The target was an HTH cro/C1-type domain-containing protein from Gammaproteobacteria.

Target sequence: MTICNNCLSKSIEVLSAQETVKYKGKEIPFLIEYSLCSDCAHEFVSSEQVSNNDTRLRDYKKSIDGLLTSEEIRQARRQLKLTQEQASLVFGGGKNAFSKYERDEVSQSKAMDKLIRTCLHHPGAFKDLLQDAGISERT

Starting antibody Fv, numbered sequentially along each chain: VH: EVQLVESGGGLVQPGGSLRLSCAASGFFIGRASMHWVRQAPGKGLEWVGWIYRRIGLTDYADSVKGRFTISADTSKNTAYLQMNSLRAEDTAVYYCARVYNQVDYWGQGTLVTVSS VL: DIQMTQSPSSLSASVGDRVTITCRASQDIDDELAWYQQKPGKAPKLLIYSGEKLASGVPSRFSGSGSGTDFTLTISSLQPEDFATYYCQQQEVFPLTFGQGTKVEIK

Folding the sequences together gives this model.
């Protein structure tokens, strides 16, 4: 996607600008990616750039929502000694759920978030979920 | 600019205790994965343990579990390694580190010597 | 715990040589493997993360490959400043574990 939506030029420069994004009454400092047409000087945000900006923003929004961020999910999974695939089997959410959470493609539900947190602090609960998923504890 | 500075190393007798500090600047440690890694003289690297303060998680290598405690004081932006019941094999340079995607940050290390 | 076995433990090579160091994990770690360089008296420095991705500021003569259990660090044309000890580290699950290291000496 490299075509100007004003003049159809292919001479597009990808730029970044510092923004302050408001979310639930809080301000997030955020570096937004956008496009500048070299031929007509039109500034725009492509649909791909909208998606990518949203992905990069999601960790800030997760933090404000009281959810584990992408890095926090990765570290929690590491502590529970699960691969991404195993975590999806243990916690549910579908085959690729943890890959998506850790890449910030989607946010986990509050229920999923609480389940992960419960297992981090309560080994007995985690052991039950491992058993239900047919996964042996790592030794 | 990110900087990590360890301090608190020194000579201690076996069975003694010592607390190491890792002062961080350039980022907030409350939302960072903070690690301790040690290296005995002439030996390889050994992961000691880890803390993530915001979600209240720690973990330790089996070699130090029960003897070492990692903590963080977010008001001072400083992580700590409390070492109790020290043994000769704990003699090492201790590093604190934050590994972050394509960039890592390490302190300079502080030497702990456990000797009679 | 995932054990990391690194080979060789040491090697000598001439400037300009291609150097290859291998690392084997006791379990599948996908691509969660880092390579570190450590010079005497210094903290380790990240070279490669996620098995093959070059860290910021690292010369392109360094490359990583592999996934699953077998990983390789390659220095395509050894330079005098590459005298160091190299470590692999799995980052898939805690505890994080290092290989025992490979000391590279320049002839």
């Amino acid at each position: 996607m490299t075509i100007c939506n004003n003049c159809l030029s292919k001479s597009i420069e990808v730029l970044s600008a510092q923004e302050t994004v408001k979310y639930k009454g809080k301000e997030i400092p955020f570096l937004i990616e956008y496009s500048l047409c070299s031929d007509c000087a039109h500034e725009f945000v492509s649909s791909e750039q909208v998606s990518n900006n949203d992905t990069r923003l999601r960790d800030y929004k997760k933090s404000i929502d009281g959810l584990l961020t992408s890095e926090e999910i990765r570290q929690a999974r590491r502590q529970l000694k699960l691969t991404q695939e195993q975590a999806s089997l243990v916690f549910g959410g579908g085959k690729n759920a943890f890959s998506k959470y850790e890449r910030d493609e989607v946010s986990q539900s509050k229920a999923m978030d609480k389940l992960i947190r419960t297992c981090l602090h309560h080994p007995g609960a985690f052991k039950d979920l491992l058993q239900d998923a047919g996964i042996s504890e790592r030794t | 600019e990110v900087q990590l500075v360890e301090s608190g190393g020194g000579l201690v007798q076996p069975g003694g205790s010592l607390r190491l500090s890792c002062a961080a600047s350039g980022f907030f440690i409350g939302r960072a994965s903070m690690h301790w890694v040690r290296q005995a003289p002439g030996k390889g690297l050994e992961w000691v343990g880890w803390i993530y303060r915001r979600i209240g998680l720690t973990d330790y290598a089996d070699s130090v579990k029960g003897r070492f405690t990692i903590s963080a004081d977010t008001s001072k932006n400083t992580a700590y390694l409390q070492m109790n019941s020290l043994r000769a094999e704990d003699t090492a340079v201790y590093y604190c580190a934050r590994v972050y995607n394509q960039v890592d940050y390490w302190g300079q290390g502080t030497l702990v010597t456990v000797s009679s | 715990d995932i054990q990391m076995t690194q080979s060789p433990s040491s090697l000598s090579a001439s400037v300009g040589d291609r150097v290859t160091i291998t690392c084997r994990a006791s379990q599948d770690i996908d691509d969660e493997l880092a390579w570190y360089q450590q010079k005497p008296g210094k903290a380790p420095k990240l070279l490669i993360y996620s098995g093959e991705k070059l860290a910021s500021g690292v010369p392109s003569r360094f490359s990583g490959s592999g996934s699953g259990t077998d990983f390789t660090l390659t220095i395509s044309s050894l330079q005098p400043e590459d005298f160091a000890t190299y470590y692999c580290q799995q980052q898939e699950v805690f505890p994080l574990t290092f290989g025992q290291g490979t000391k590279v000496e320049i002839k």

All structures and binding changes here were computed rather than measured, and reflect how a structure prediction model judged each variant's interface.

## Trial 1: heavy 52

Heavy Y52S was predicted to be neutral. The starting design had no reliable placement on the target, so the role of this CDR-H2 tyrosine was unknown, and the much smaller serine formed no consistent contact. The starting design remained the incumbent, the best design so far.

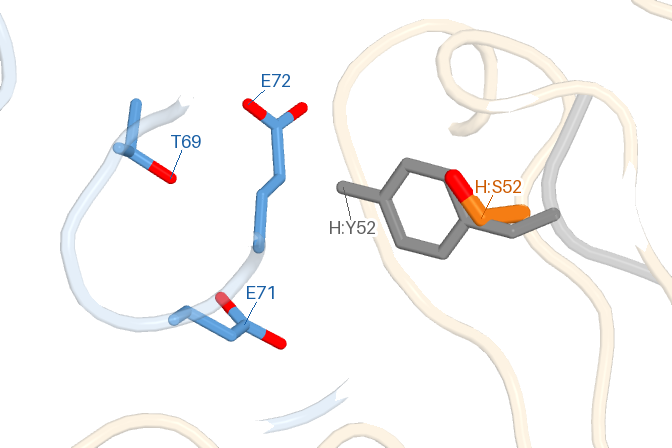
Heavy Y52S is shown with the old side chain in gray, the new one in orange, and target T69, E71 and E72 in blue. These views use one predicted model apiece and draw its polar contacts as dashes; the text follows the consensus of the predictions, so the two can differ.

## Trial 2: heavy 52, light 91 and 93

Heavy Y52N + light Q91W + light V93Y ranked lower than the incumbent. These replacements took an aromatic ring from CDR-H2 and added two to CDR-L3. Neither design docked convincingly, so contacts could not explain the decline.

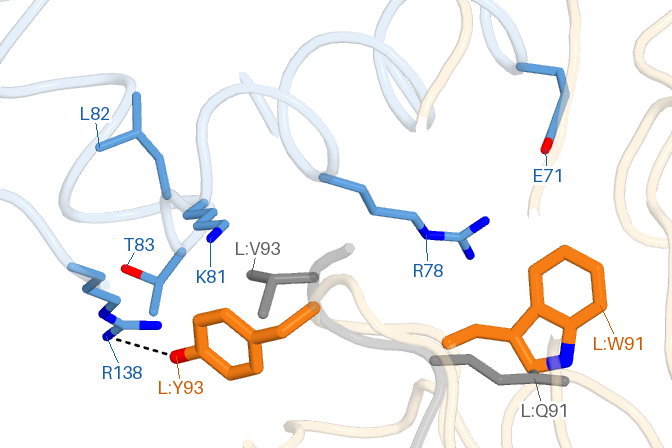
Light Q91W + light V93Y is shown with target E71, R78, K81, L82, T83 and R138.

## Trial 3: heavy 50, 52 and 54

With heavy W50R + heavy Y52H + heavy R54T, predicted affinity was lower. CDR-H2 lost aromatic surface and had a positive charge relocated, but the binding mode stayed uncertain and no single replacement could be blamed.

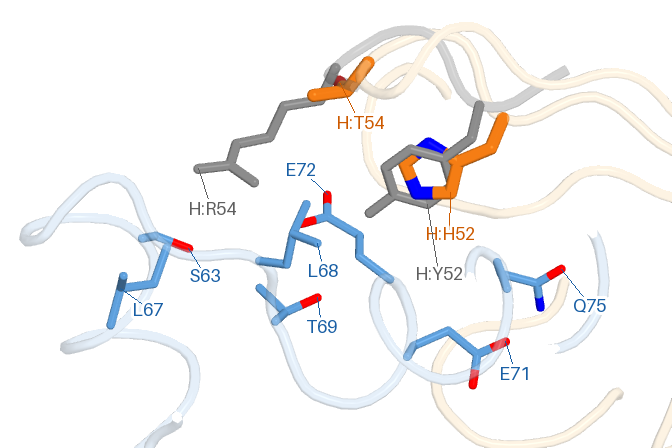
Heavy Y52H + heavy R54T appears with target residues including L67, E71, E72 and Q75.

## Trial 4: heavy 31 and 33, light 93

Heavy R31K + heavy S33G + light V93I ranked about level with the incumbent. Lysine kept the positive charge, glycine removed a small polar side chain, and isoleucine added a little bulk. No clear interface emerged, and the set was not kept.

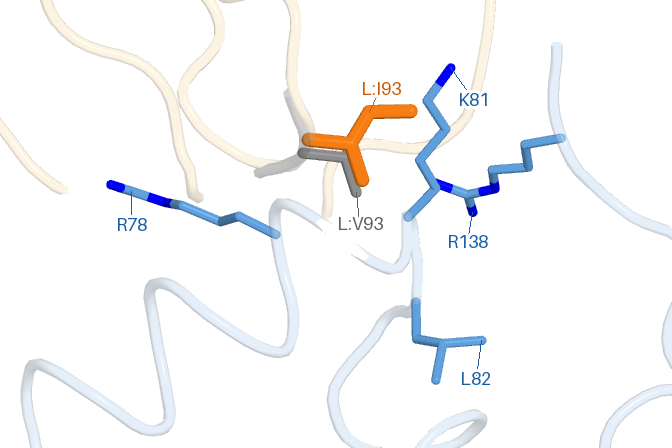
Light V93I is shown with target R78, K81, L82 and R138.

## Trial 5: heavy 33 and 57, light 92

Heavy S33Y + heavy L57D + light E92R was less likely to bind, by the model. The set enlarged a CDR-H1 residue, made a hydrophobic CDR-H2 position acidic and reversed a CDR-L3 charge. Without a dependable complex, the cause remained open.

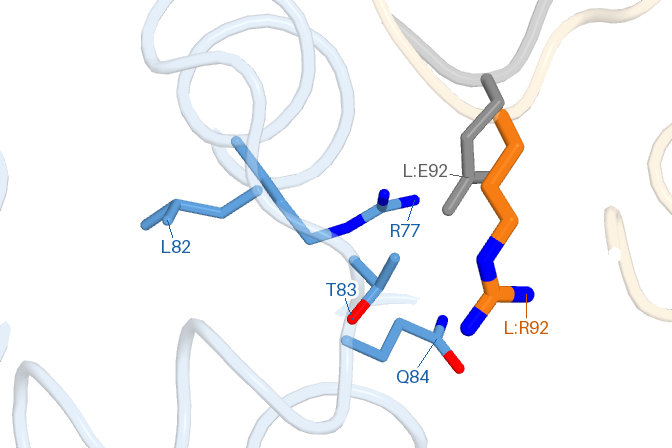
Light E92R appears with target R77, L82, T83 and Q84.

## Trial 6: heavy 33 and 50, light 94

Heavy S33Y + heavy W50Y + light F94D was predicted to be deleterious. Again there were no trustworthy contacts to read. Heavy S33Y had now appeared in two lower-ranked sets, hinting that bulk was unwelcome there, although neither set isolated it.

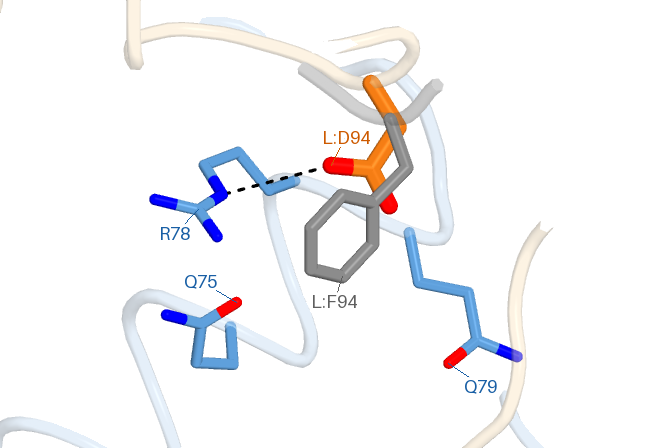
Light F94D is shown with target Q75, R78 and Q79.

## Trial 7: light 28

Light D28E left predicted affinity about the same. The original aspartate's contacts were unknown, and the longer glutamate in CDR-L1 only grazed target T83. Such a marginal contact plausibly added little, and the incumbent stayed.

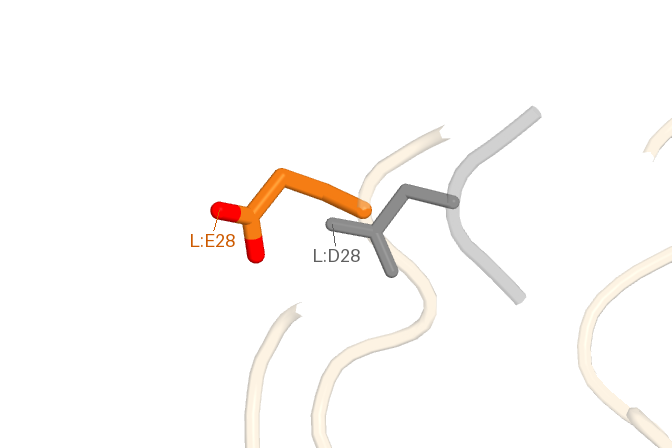
Light D28E is shown with no target residue close enough to draw.

## Trial 8: light 32

Light E32R was expected to reduce affinity. This lone replacement showed that the model preferred the acid to arginine at this CDR-L1 position. Repulsion from a basic target surface was one possible reason, but neither design was placed firmly enough to tell.

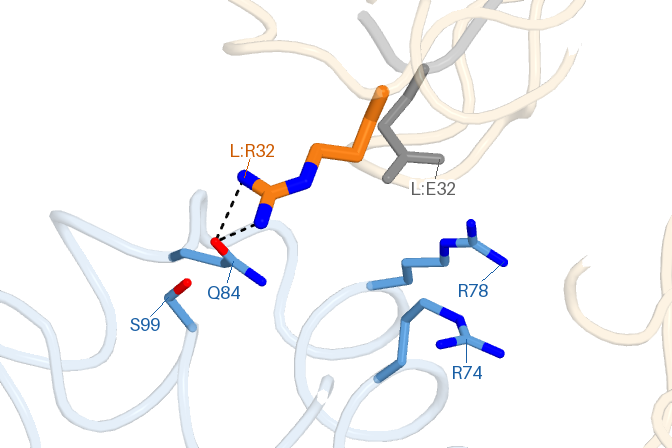
Light E32R appears with target R74, R78, Q84 and S99.

## Trial 9: heavy 54

Heavy R54Y was predicted to be neutral and was not retained. Exchanging a positive charge for an aromatic ring left the antibody's position unresolved, so the result had no structural explanation.

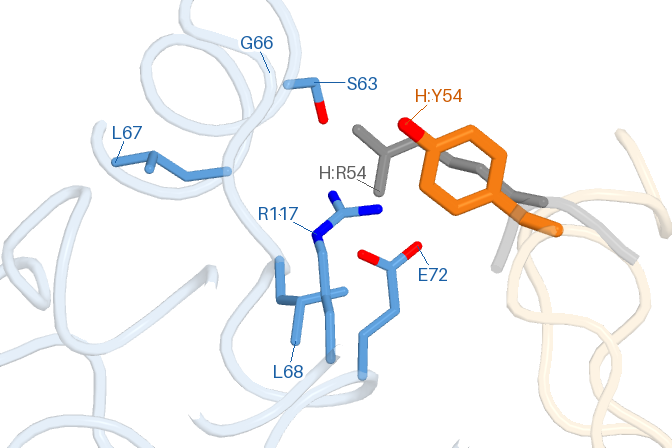
Heavy R54Y is shown with target S63, G66, L67, L68, E72 and R117.

## Trial 10: heavy 52 and 54, light 93

Heavy Y52R + heavy R54Q + light V93E ranked lower. Charges replaced an aromatic and an aliphatic side chain while heavy 54 became uncharged, and no credible interface showed which mattered. The starting design was still the incumbent.

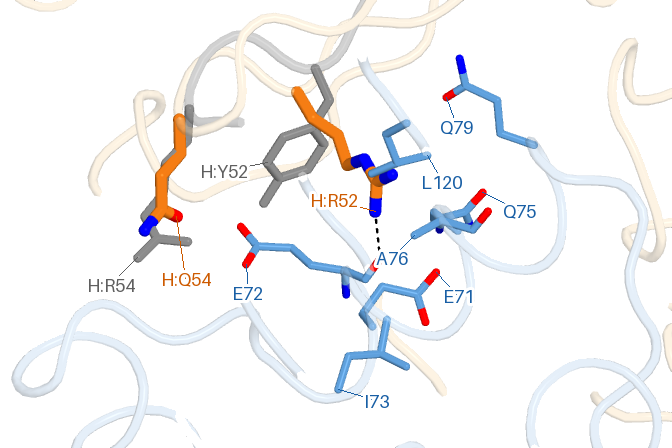
Heavy Y52R + heavy R54Q appears with target residues including E71, E72, Q75 and Q79.

## Trial 11: heavy 57, light 92 and 94

Heavy L57V + light E92Q + light F94I was expected to enhance affinity and became the incumbent. Where the starting design had been unsettled, this variant adopted a defined binding mode.

Heavy V57 rested against target Q79 and L120. Light Q92 lay against target T83 and hydrogen-bonded to target R138. Light I94 nestled against target R78 and Q79, and its backbone hydrogen-bonded to that of R78. The smaller, branched side chains at heavy 57 and light 94 may have let the loops settle onto the target helix, but the credit belonged to the whole set.

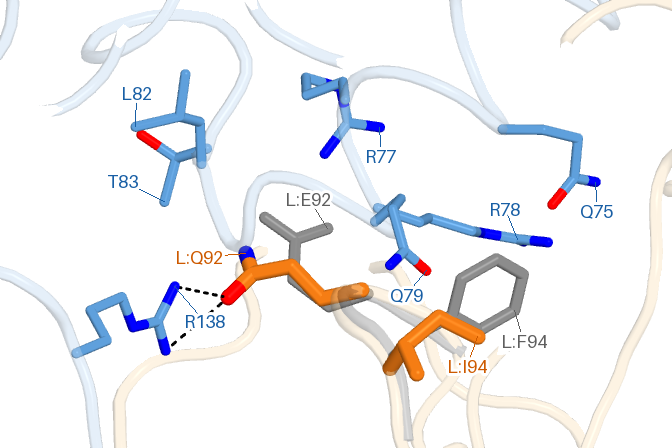
Light E92Q + light F94I is shown with target residues including R78, Q79, T83 and R138.

## Trial 12: heavy 54 and 99, light 91

For heavy R54S + heavy V99S + light Q91D, predicted affinity was far lower. In the incumbent, heavy R54 formed a salt bridge with target E72, although it sat near the like charge of target R117. Heavy V99 in CDR-H3 only brushed target E71, and light Q91 made a backbone hydrogen bond to target R78.

The variant lost its defined binding mode. Removing the salt bridge might have contributed, or the valine might have supported its loop's shape, but this trial could not separate those explanations.

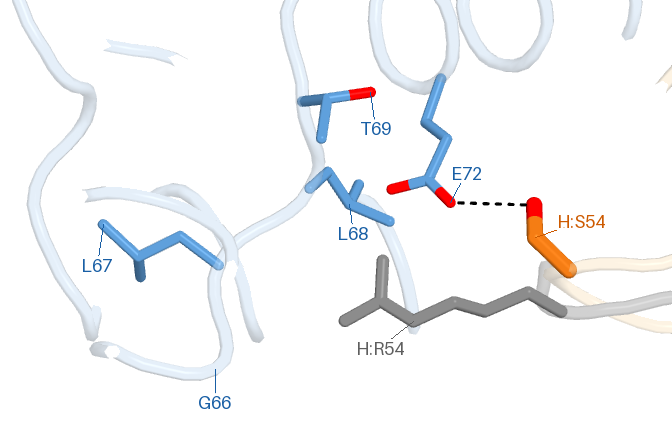
Heavy R54S appears with target G66, L67, L68, T69 and E72.

## Trial 13: heavy 31 and 54, light 92

Heavy R31T + heavy R54K + light Q92D was predicted to be strongly deleterious. Heavy R31 had hydrogen-bonded to target S63 and, like heavy R54, paired with target E72, while light Q92 had engaged target T83 and R138.

The variant could no longer be placed reliably. Lysine preserved the charge at heavy 54, but threonine lacked both the charge and the reach of heavy R31. That made it a plausible cause, though an unproven one.

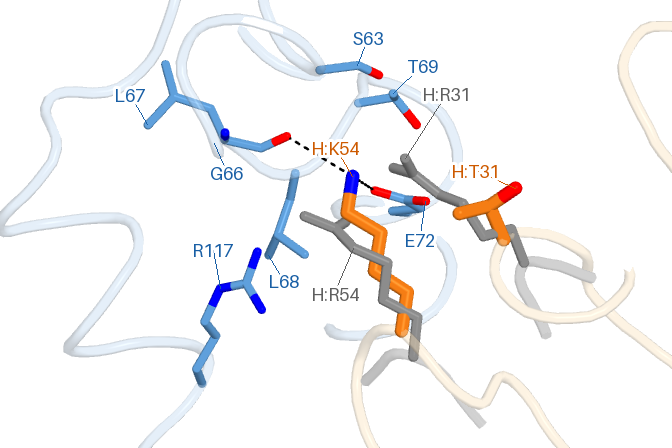
Heavy R31T + heavy R54K is shown with target residues including S63, L67, E72 and R117.

## Trial 14: heavy 52

Heavy Y52L was predicted to be beneficial and was carried forward. The tyrosine had lain against target E72 and Q75 and hydrogen-bonded to E72. Leucine kept the packing without that bond.

Elsewhere, heavy S33 gained a backbone hydrogen bond to target E71 and heavy R98 gained a salt bridge to the same glutamate, while heavy I55 lost its contact with target Q75. The more compact leucine may have allowed the heavy chain to reseat, trading a local bond for better pairing nearby.

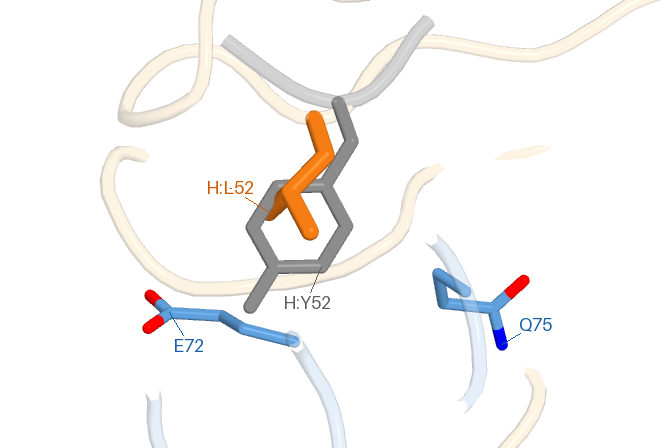
Heavy Y52L appears with target E72 and Q75.

## Trial 15: heavy 59 and 100, light 96

Heavy D59S + heavy Y100F + light L96E was less likely to bind than the incumbent, by the model. Heavy S59 kept the aspartate's hydrogen bond to target Q79 but lost its packing. Heavy F100 made no steady contact, whereas the tyrosine had leaned on target E71. Light E96 turned a faint contact with target R78 into close packing and a salt bridge.

Other bonds appeared, including salt bridges from light D1 to target K81 and light E32 to target R74. However, heavy S33 and R98 lost their bonds to target E71, and heavy L52 lost contact with target Q75. These heavy-chain losses may have outweighed the new charge pairs, and the set was dropped.

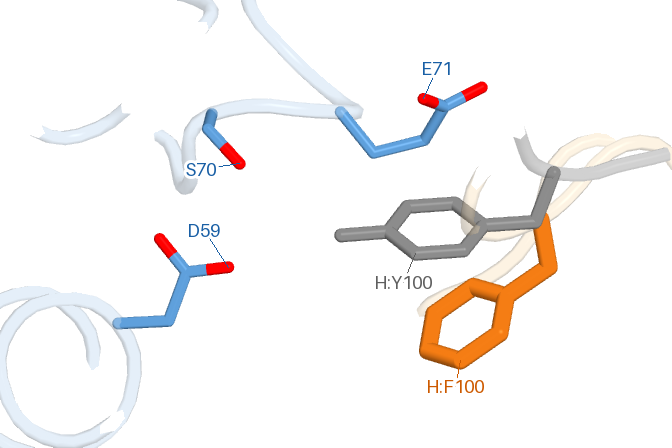
Heavy Y100F is shown with the target's D59, S70 and E71.

## Trial 16: heavy 54, light 91 and 93

Heavy R54S + light Q91D + light V93I ranked higher and became the incumbent. Heavy S54 replaced the salt bridge to target E72 with a hydrogen bond and removed the positive charge beside target R117. Light D91 kept its backbone bond to target R78, pressed against that residue and added salt bridges to target R74 and R78. Light I93 covered target K81 and R138, as valine had.

Heavy S33 and Y100 also gained hydrogen bonds to target E71 and S70, respectively, and heavy I55 reached target A76. Better charge matching was a likely reason for the gain. Heavy R54S and light Q91D had both appeared in trial 12, which cast suspicion on heavy V99S there, although heavy Y52L and light V93I also distinguished the two variants.

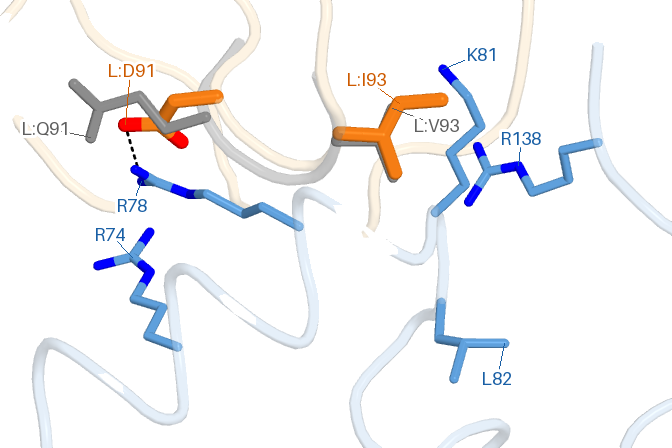
Light Q91D + light V93I appears with target R74, R78, K81, L82 and R138.

## The final design

The trial 16 variant was the best overall and ranked far higher than the start, with moderate confidence in its predicted interface. It carried heavy Y52L + R54S + V57 in place of L57, together with light Q91D + E92Q + V93I + F94I.

Final sequence: VH: EVQLVESGGGLVQPGGSLRLSCAASGFFIGRASMHWVRQAPGKGLEWVGWILRSIGVTDYADSVKGRFTISADTSKNTAYLQMNSLRAEDTAVYYCARVYNQVDYWGQGTLVTVSS VL: DIQMTQSPSSLSASVGDRVTITCRASQDIDDELAWYQQKPGKAPKLLIYSGEKLASGVPSRFSGSGSGTDFTLTISSLQPEDFATYYCQQDQIIPLTFGQGTKVEIK

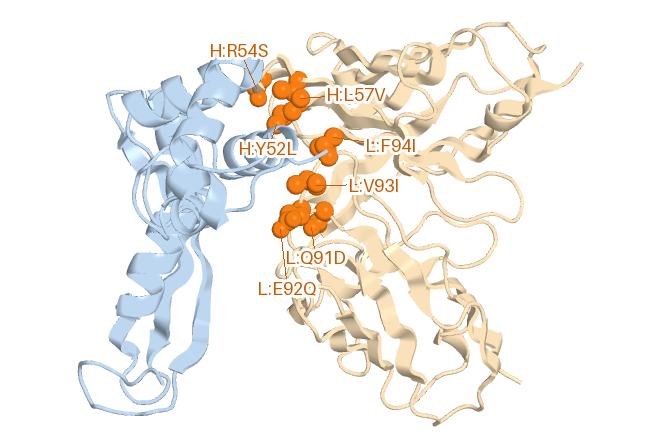
The whole final complex is shown with the target in pale blue, the binder in pale orange and the replaced side chains as orange spheres.

## What this target wanted

The predictions favored a binder that matched two oppositely charged patches. The acidic target E71 and E72 were met by heavy R98 and R31, respectively, supported by hydrogen bonds from heavy S33, S54 and Y100. The basic target R74, R77 and R78 suited acids at light 32 and 91, while an uncharged glutamine at light 92 hydrogen-bonded to target R138.

Around these charges, the model favored moderately sized aliphatic side chains. Heavy L52, I55 and V57 covered target E72, Q75, A76, Q79 and L120, and light I93 and I94 covered target R78, Q79, K81 and R138. Heavy W50 and D59 added packing and hydrogen bonds at target Q79.

The clearest thing to avoid was arginine at light 32. More tentatively, because these replacements came in groups, the predictions disfavored tyrosine at heavy 33, threonine at heavy 31, serine at heavy 99, and gaining salt bridges at the expense of the contacts around target E71.